Engineer: The target is Immunity protein 42 from Enterobacterales, possibly just one domain of it: MKHIGFYGGSSIVELGSASEMAHFFSVLNKQIHDVNDQKILSQFYQKYLHLHELEEASSLMTQLRQGLSEELKYRFFRYFEGMEHCIKSAQGFHEDWGIYKPVRIVITDMPDFMTDRDRPLEQYDALGPHDPPFWSR

The starting design is a 75-residue minibinder: MTYGELLAALASGDPARSREAFRHVVHNSPSNEEADGTLRRLYRDLLKTGKENAIEVFRTHYRHARVFMAWRAAQ

A model of the two together, with the target as the first chain:
């Protein structure tokens, strides 16, 4: 089974199935009339977001979310929250340490490997998106 | 920066001062292990203050610092 996640900074957030994510982006794409917005949205799922695009990407997602029916806002709530979390994590990580890794969709066959997706990535004590503060134990 | 100065910066809740404290510890400790040990001691003392905003800011910066230190060790 393929698990779809989103990566940014110190975070990986699990999203949904491939078919659910395809539906999500299809719905969002139908709201777009601007070529630049179309390009930015497509980078979420076809490539990756560059550092200089993160603010515009976050703004776009907020705008697209607001344009949805209440049913779709509820259905897609996790996806918007997860992607925003990762974008903010990438911005904060870069602000803190000057390092940028591409913000993007990640895919794995193994659920536990989803939190270790960046393990080369195994070189980290990887703080996945679901990671409680393990130092507090 | 002294231990007391680090703790004061972290307890302020100011993200910029917290970041400065993290950079100081990570860049001036002899190893990642010593840096992490210092950060964990600072965290325990920060928890004693009960300053919830400062604690939350610390957690975010600590997550990033851990990832950075792991990245640095792999280079």
């Amino acid at each position: 089974m393929k698990h779809i996640g989103f990566y940014g900074g110190s975070s990986i957030v699990e999203l949904g199935s491939a078919s659910e994510m395809a539906h999500f982006f299809s719905v969002l794409n139908k709201q777009i009339h601007d070529v630049n917005d179309q390009k930015i949205l497509s980078q979420f799922y076809q490539k990756y977001l560059h550092l200089h695009e993160l603010e515009e990407a976050s703004s776009l997602m907020t705008q697209l979310r607001q344009g949805l029916s209440e049913e779709l806002k509820y259905r897609f709530f996790r996806y918007f929250e997860g992607m925003e979390h990762c974008i903010k994590s990438a911005q904060g990580f870069h602000e803190d340490w000057g390092i940028y890794k591409p913000v993007r969709i990640v895919i794995t066959d193994m659920p536990d490997f989803m939190t270790d997706r960046d393990r080369p990535l195994e070189q980290y004590d990887a703080l996945g998106p679901h990671d409680p503060p393990f130092w507090s134990r | 920066m002294t231990y007391g100065e680090l703790l004061a910066a972290l307890a302020s809740g100011d993200p910029a001062r917290s970041r400065e404290a993290f950079r100081h510890v990570v860049h001036n400790s002899p190893s990642n292990e010593e840096a992490d040990g210092t950060l964990r001691r600072l965290y325990r003392d920060l928890l004693k203050t009960g300053k919830e905003n400062a604690i939350e800011v610390f957690r975010t910066h600590y997550r990033h610092a851990r990832v950075f230190m792991a990245w640095r060790a792999a280079q």

Analyst: All structures and binding effects here are computed estimates, untested by experiment.

Engineer: The first candidate changes the binder's Arg23 to Ile, in helix 2, and Phe68 to Tyr, in helix 4. What happens?

Analyst: It is expected to be a stronger binder and becomes the current lead. Ile23 still lies against the target's Trp97 but gives up arginine's hydrogen bonds to the Glu95 and Asp96 backbone. Tyr68 keeps the ring's contacts with target Phe93, Trp97 and Ile99. The binder's His61 also gains a hydrogen bond to Asp96. Neither substitution can be credited alone.

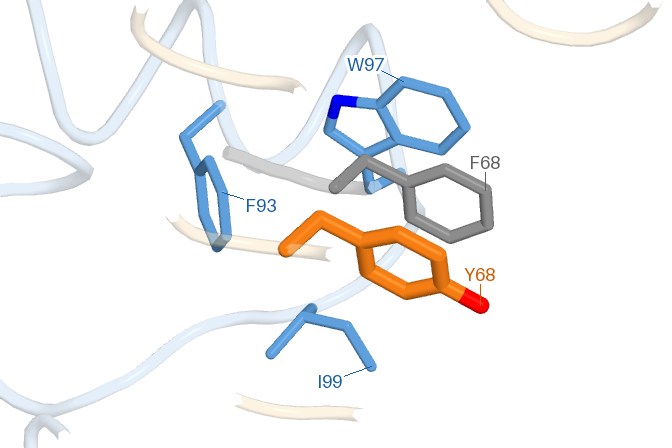
Phe68 to Tyr beside target Phe93, Trp97 and Ile99, with the old side chain gray, the new one orange and target residues blue. These views use one predicted model apiece and draw its polar contacts as dashes; the text follows the consensus of the predictions, so the two can differ.

Engineer: What about Ile23 back to Arg, with His61 to Lys and Arg63 to Met in helix 4?

Analyst: The calculation favors this set, making it the current lead. Arg23 recovers its backbone hydrogen bonds, and Lys61 forms a salt bridge with target Asp96. Met63 loses hydrogen bonds to target Ser10 and Ser11 but rests against target Arg117, plausibly relieving repulsion between the arginines.

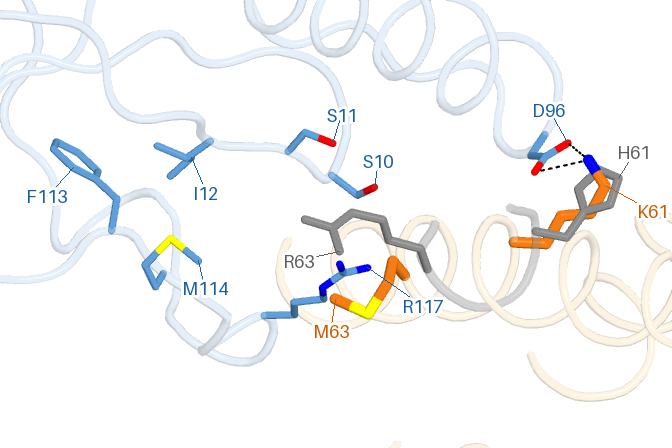
Arg63 to Met and His61 to Lys, with target Ser10, Ser11, Asp96 and Arg117.

Engineer: And Lys61 to Tyr with Tyr68 to Phe?

Analyst: Binding is predicted to weaken sharply, and no reliable pose emerges. Phe68 was compatible with the starting interface, so I suspect position 61, where tyrosine cannot form a salt bridge with target Asp96.

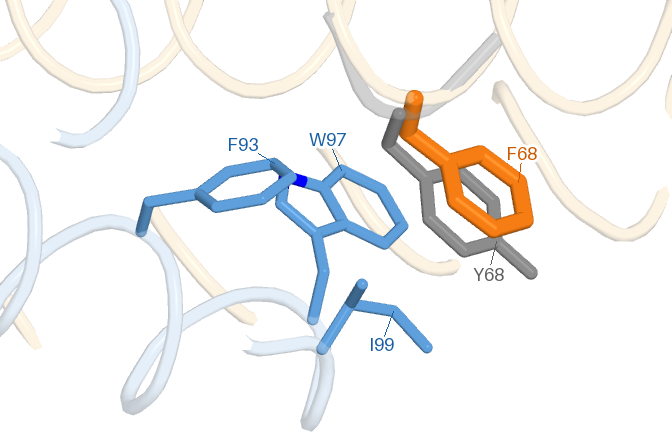
Tyr68 to Phe, overlaid on the earlier pose, near target Phe93, Trp97 and Ile99.

Engineer: How do Arg19 to Asn and Arg23 to Met, both in helix 2, fare?

Analyst: The pair is heavily disfavored by the calculation. Asn19 touches target Asp96 but lacks arginine's salt bridges to it and Glu95. Met23 keeps the Trp97 contact without the backbone hydrogen bonds. Losing both positive charges beside these acidic residues may be the cost.

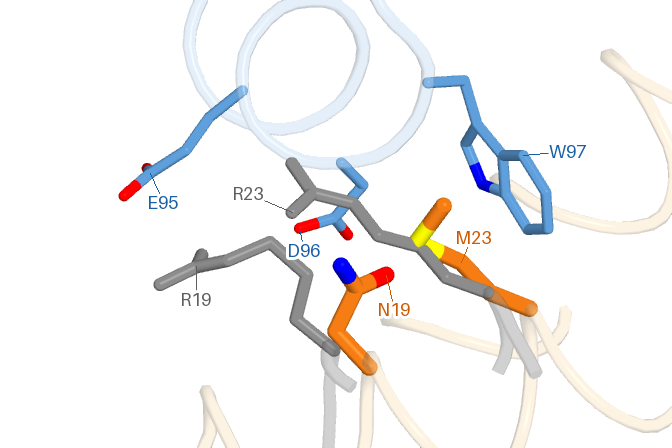
Arg23 to Met and Arg19 to Asn beside target Glu95, Asp96 and Trp97.

Engineer: Suppose we take Arg19 to Lys, Arg23 to Ile and Lys61 to Phe?

Analyst: That candidate is expected to be a much weaker binder, with no dependable placement. Lys19 stays positive, but neither Ile23 nor Phe61 can make polar side-chain contacts with target Asp96. Ile23 appeared in an earlier lead, which points tentatively toward Phe61.

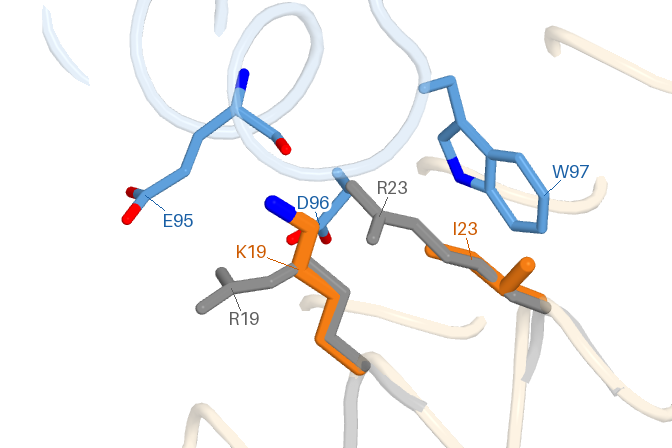
Arg19 to Lys and Arg23 to Ile, overlaid on the earlier pose, near target Glu95, Asp96 and Trp97.

Engineer: What of Val26 to Ile in helix 2 and His64 to Gln in helix 4?

Analyst: They are predicted to weaken binding greatly, leaving the pose uncertain. In the current lead, Val26 meets target Trp97, while His64 lies against Gly92 and Phe93 and hydrogen-bonds to Asp96 and the Ser89 backbone. Glutamine lacks that flat ring, and isoleucine may crowd Trp97.

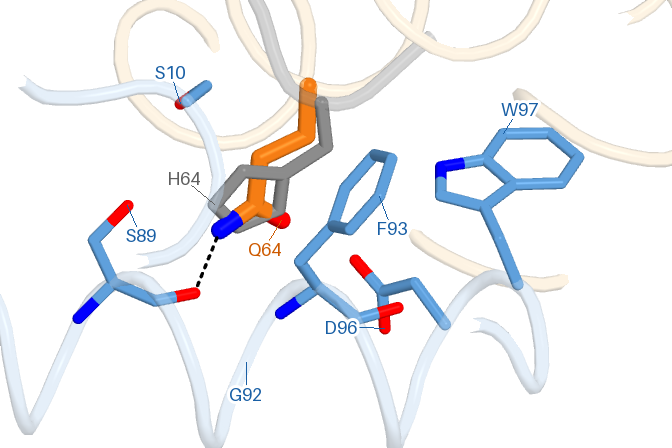
His64 to Gln among target Ser10, Ser89, Gly92, Phe93, Asp96 and Trp97.

Engineer: And Arg19 to Ala, Phe22 to Leu and Arg66 to Thr?

Analyst: Predicted binding is essentially unchanged, so the current lead stays. Ala19 only grazes target Asp96, and Leu22, in helix 2, loses most of phenylalanine's contact with Trp97. Position 66, in helix 4, has no lasting target contact either way. Arg19's salt bridges appear dispensable.

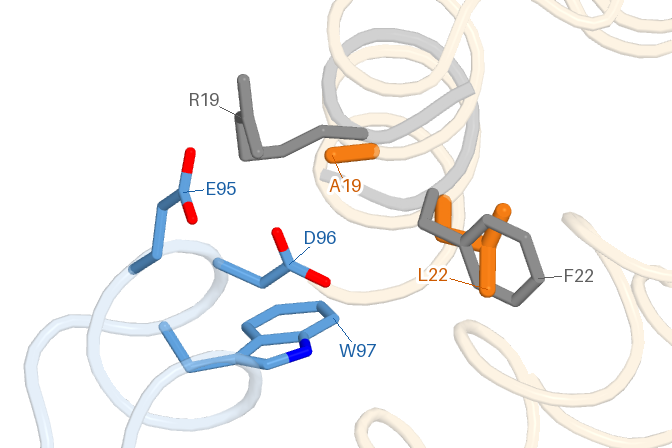
Arg19 to Ala and Phe22 to Leu by target Glu95, Asp96 and Trp97.

Engineer: What does Phe22 to Gln with Arg66 to Ser do?

Analyst: The calculation strongly disfavors it and finds no convincing pose. Polar glutamine may suit the spot beside target Trp97 poorly, but both positions just tolerated other changes, so the contacts don't explain a loss this large.

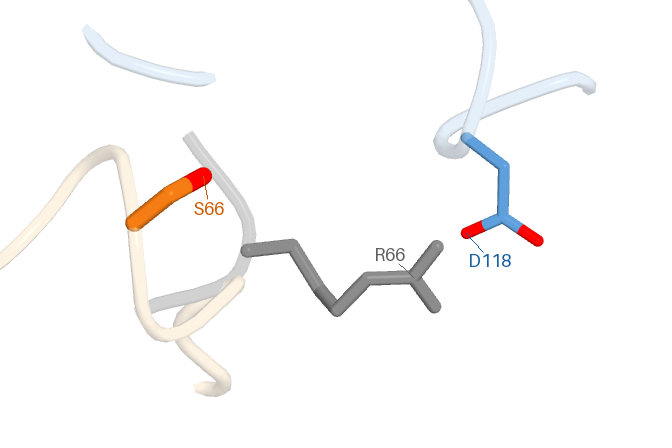
Arg66 to Ser, overlaid on the earlier pose, with target Asp118.

Engineer: How about Arg19 to Ser, Phe22 to Leu and His64 to Val?

Analyst: A far weaker binder is expected, and the pose moves. Ser19 hydrogen-bonds to target Asp96, and Leu22 again skims Trp97. Val64 touches Ser10 and Phe93 but loses histidine's hydrogen bonds and Gly92 contact. Since Leu22 and a small residue at 19 were tolerated, Val64 is the likeliest cause.

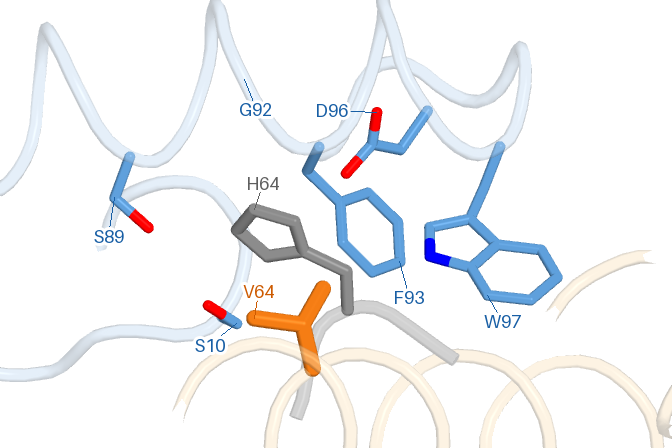
His64 to Val amid target Ser10, Ser89, Gly92, Phe93, Asp96 and Trp97.

Engineer: And Arg23 to His together with Tyr68 to Ile?

Analyst: This is predicted to weaken binding substantially. His23 keeps target Trp97 and the Asp96 backbone bond but loses the one to Glu95. Ile68 meets Phe93 and Trp97 yet misses Ile99, suggesting that an aromatic ring covers this hydrophobic patch better.

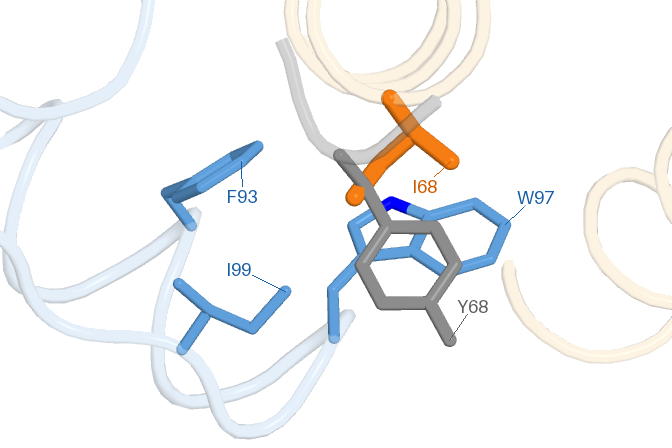
Tyr68 to Ile against target Phe93, Trp97 and Ile99.

Engineer: What follows from Arg19 to Gln and Arg23 to Glu?

Analyst: Predicted binding weakens severely, with no trustworthy pose. Both positive charges go, and Glu23 would bring a negative one near target Glu95 and Asp96, which probably repel it.

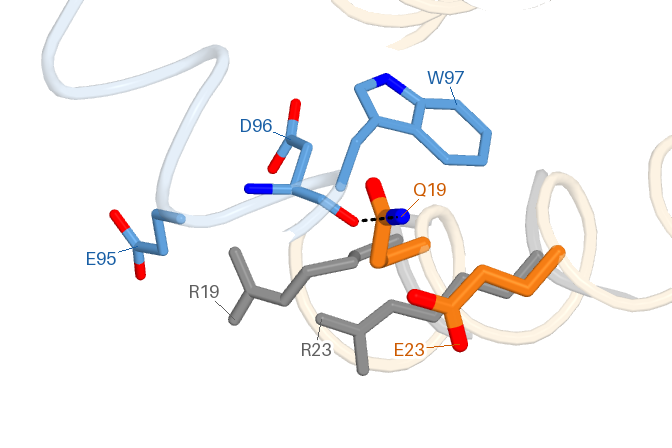
Arg19 to Gln and Arg23 to Glu near target Glu95, Asp96 and Trp97.

Engineer: And Lys61 to Glu with Ala65 to Gly, both in helix 4?

Analyst: These are strongly disfavored by the calculation, which cannot place the binder reliably. Glu61 would face target Asp96 with a like charge instead of a salt bridge. Glycine removes the methyl group touching Trp97 and may loosen the helix.

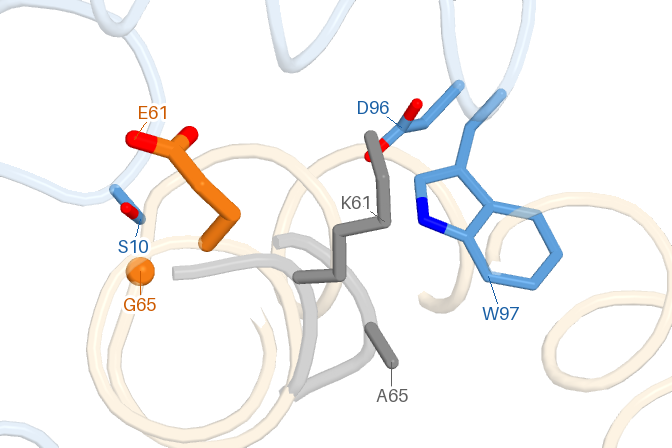
Lys61 to Glu and Ala65 to Gly, overlaid on the earlier pose, with target Ser10, Asp96 and Trp97.

Engineer: What about Arg19 to Leu, plus Val67 to Ala in helix 4?

Analyst: This candidate is expected to be a stronger binder and takes over as the current lead. Leu19 rests on target Asp96 without salt bridges, and the smaller Ala67 still touches Ser10 and Phe93. The binder's His64 trades its Asp96 hydrogen bond for one to Ser10. That trade also occurred in candidates that did not improve, so the contacts leave the gain unexplained.

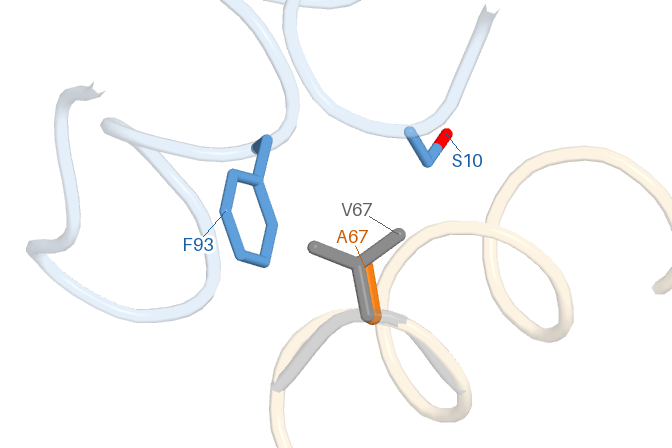
Val67 to Ala by target Ser10 and Phe93, with the old binder overlaid on the new pose.

Engineer: What if Lys61 goes to His and Met63 to Arg?

Analyst: The reversions are predicted to weaken binding. His61 offers target Asp96 a hydrogen bond in place of the salt bridge. Met63 only brushes Ser10 in the current lead, and Arg63 merely brushes Ser10 and Asp118. The lost charge pairing is a plausible cause, though not isolated.

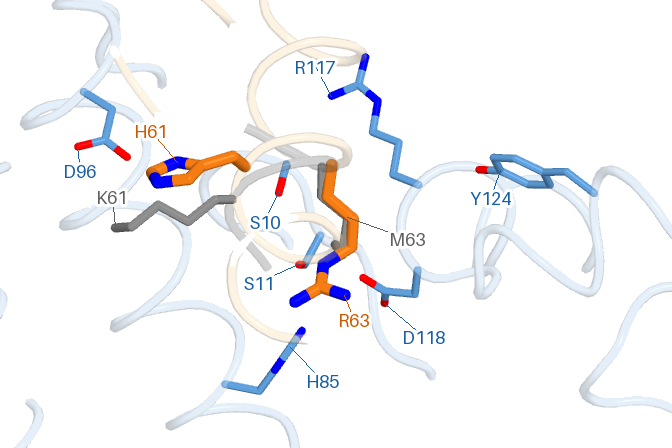
Met63 to Arg and Lys61 to His, with target Ser10, Asp96, Arg117 and Asp118.

Engineer: And Leu19 to Met, Val26 to Gly and His64 to Phe?

Analyst: A much weaker binder is expected, with no credible pose. Met19 is a mild change beside target Asp96, but Gly26 has no side chain for Trp97, and Phe64 keeps a ring while forfeiting the hydrogen bond to Ser10. Either loss could matter.

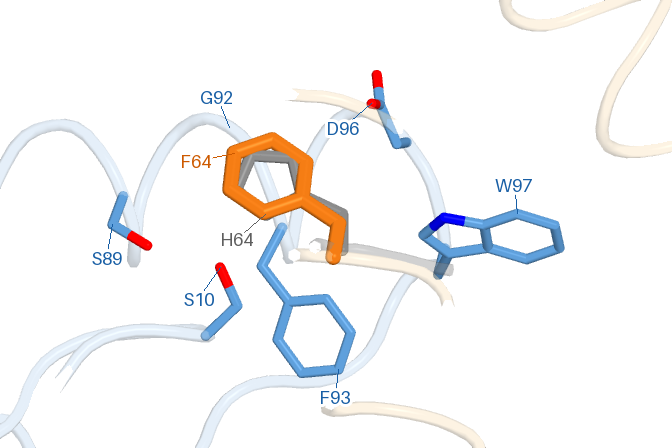
His64 to Phe, overlaid on the earlier pose, among target Ser10, Ser89, Gly92 and Phe93.

Engineer: How do Tyr43 to Lys, Lys61 to Arg and Tyr68 to Met compare?

Analyst: The calculation disfavors them. Position 43, in helix 3, makes no persistent target contact before or after, and Arg61 preserves the Asp96 salt bridge. Met68, like isoleucine, misses target Ile99, and the binder's Ala65 loses Trp97, again hinting that the ring matters.

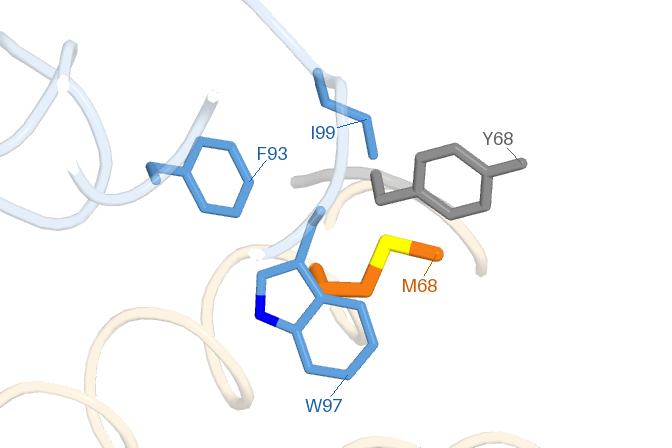
Tyr68 to Met beside target Phe93, Trp97 and Ile99.

Engineer: Which design comes out best overall?

Analyst: The current lead, which differs from the start by Leu19, Lys61, Met63, Ala67 and Tyr68. It is expected to be a much stronger binder than the starting design, with a confidently modeled interface: MTYGELLAALASGDPARSLEAFRHVVHNSPSNEEADGTLRRLYRDLLKTGKENAIEVFRTKYMHARAYMAWRAAQ

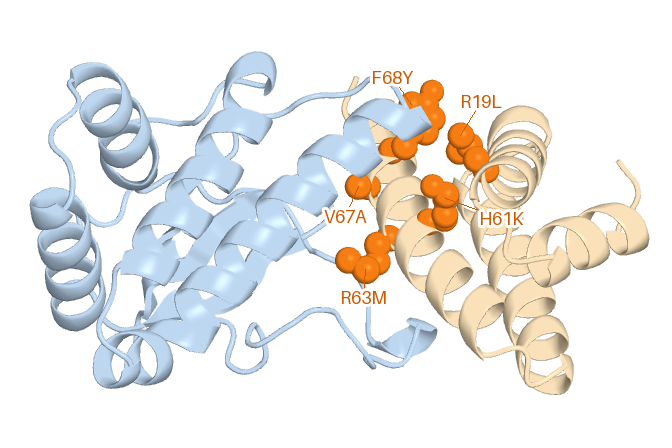
The final complex, with the target pale blue, the binder pale orange and side chains that differ from the start as orange spheres.

Engineer: So what does this target want from a binder?

Analyst: The predictions favor covering its Phe93, Trp97 and Ile99 with an aromatic ring at binder position 68, supported by Val26, Ala65, Ala67 and Trp71. Around target Asp96, they favor Lys61 for a salt bridge and Arg23 for backbone hydrogen bonding, while position 19 can be nonpolar. His64 appears to supply both a ring against target Gly92 and Phe93 and a hydrogen bond to Ser10. Position 63 may do best uncharged.

Because substitutions came in groups, these preferences are inferences. The predictions argue against acidic residues at 23 or 61, phenylalanine or tyrosine at 61, glycine at 26 or 65, replacing His64, and losing the ring at 68.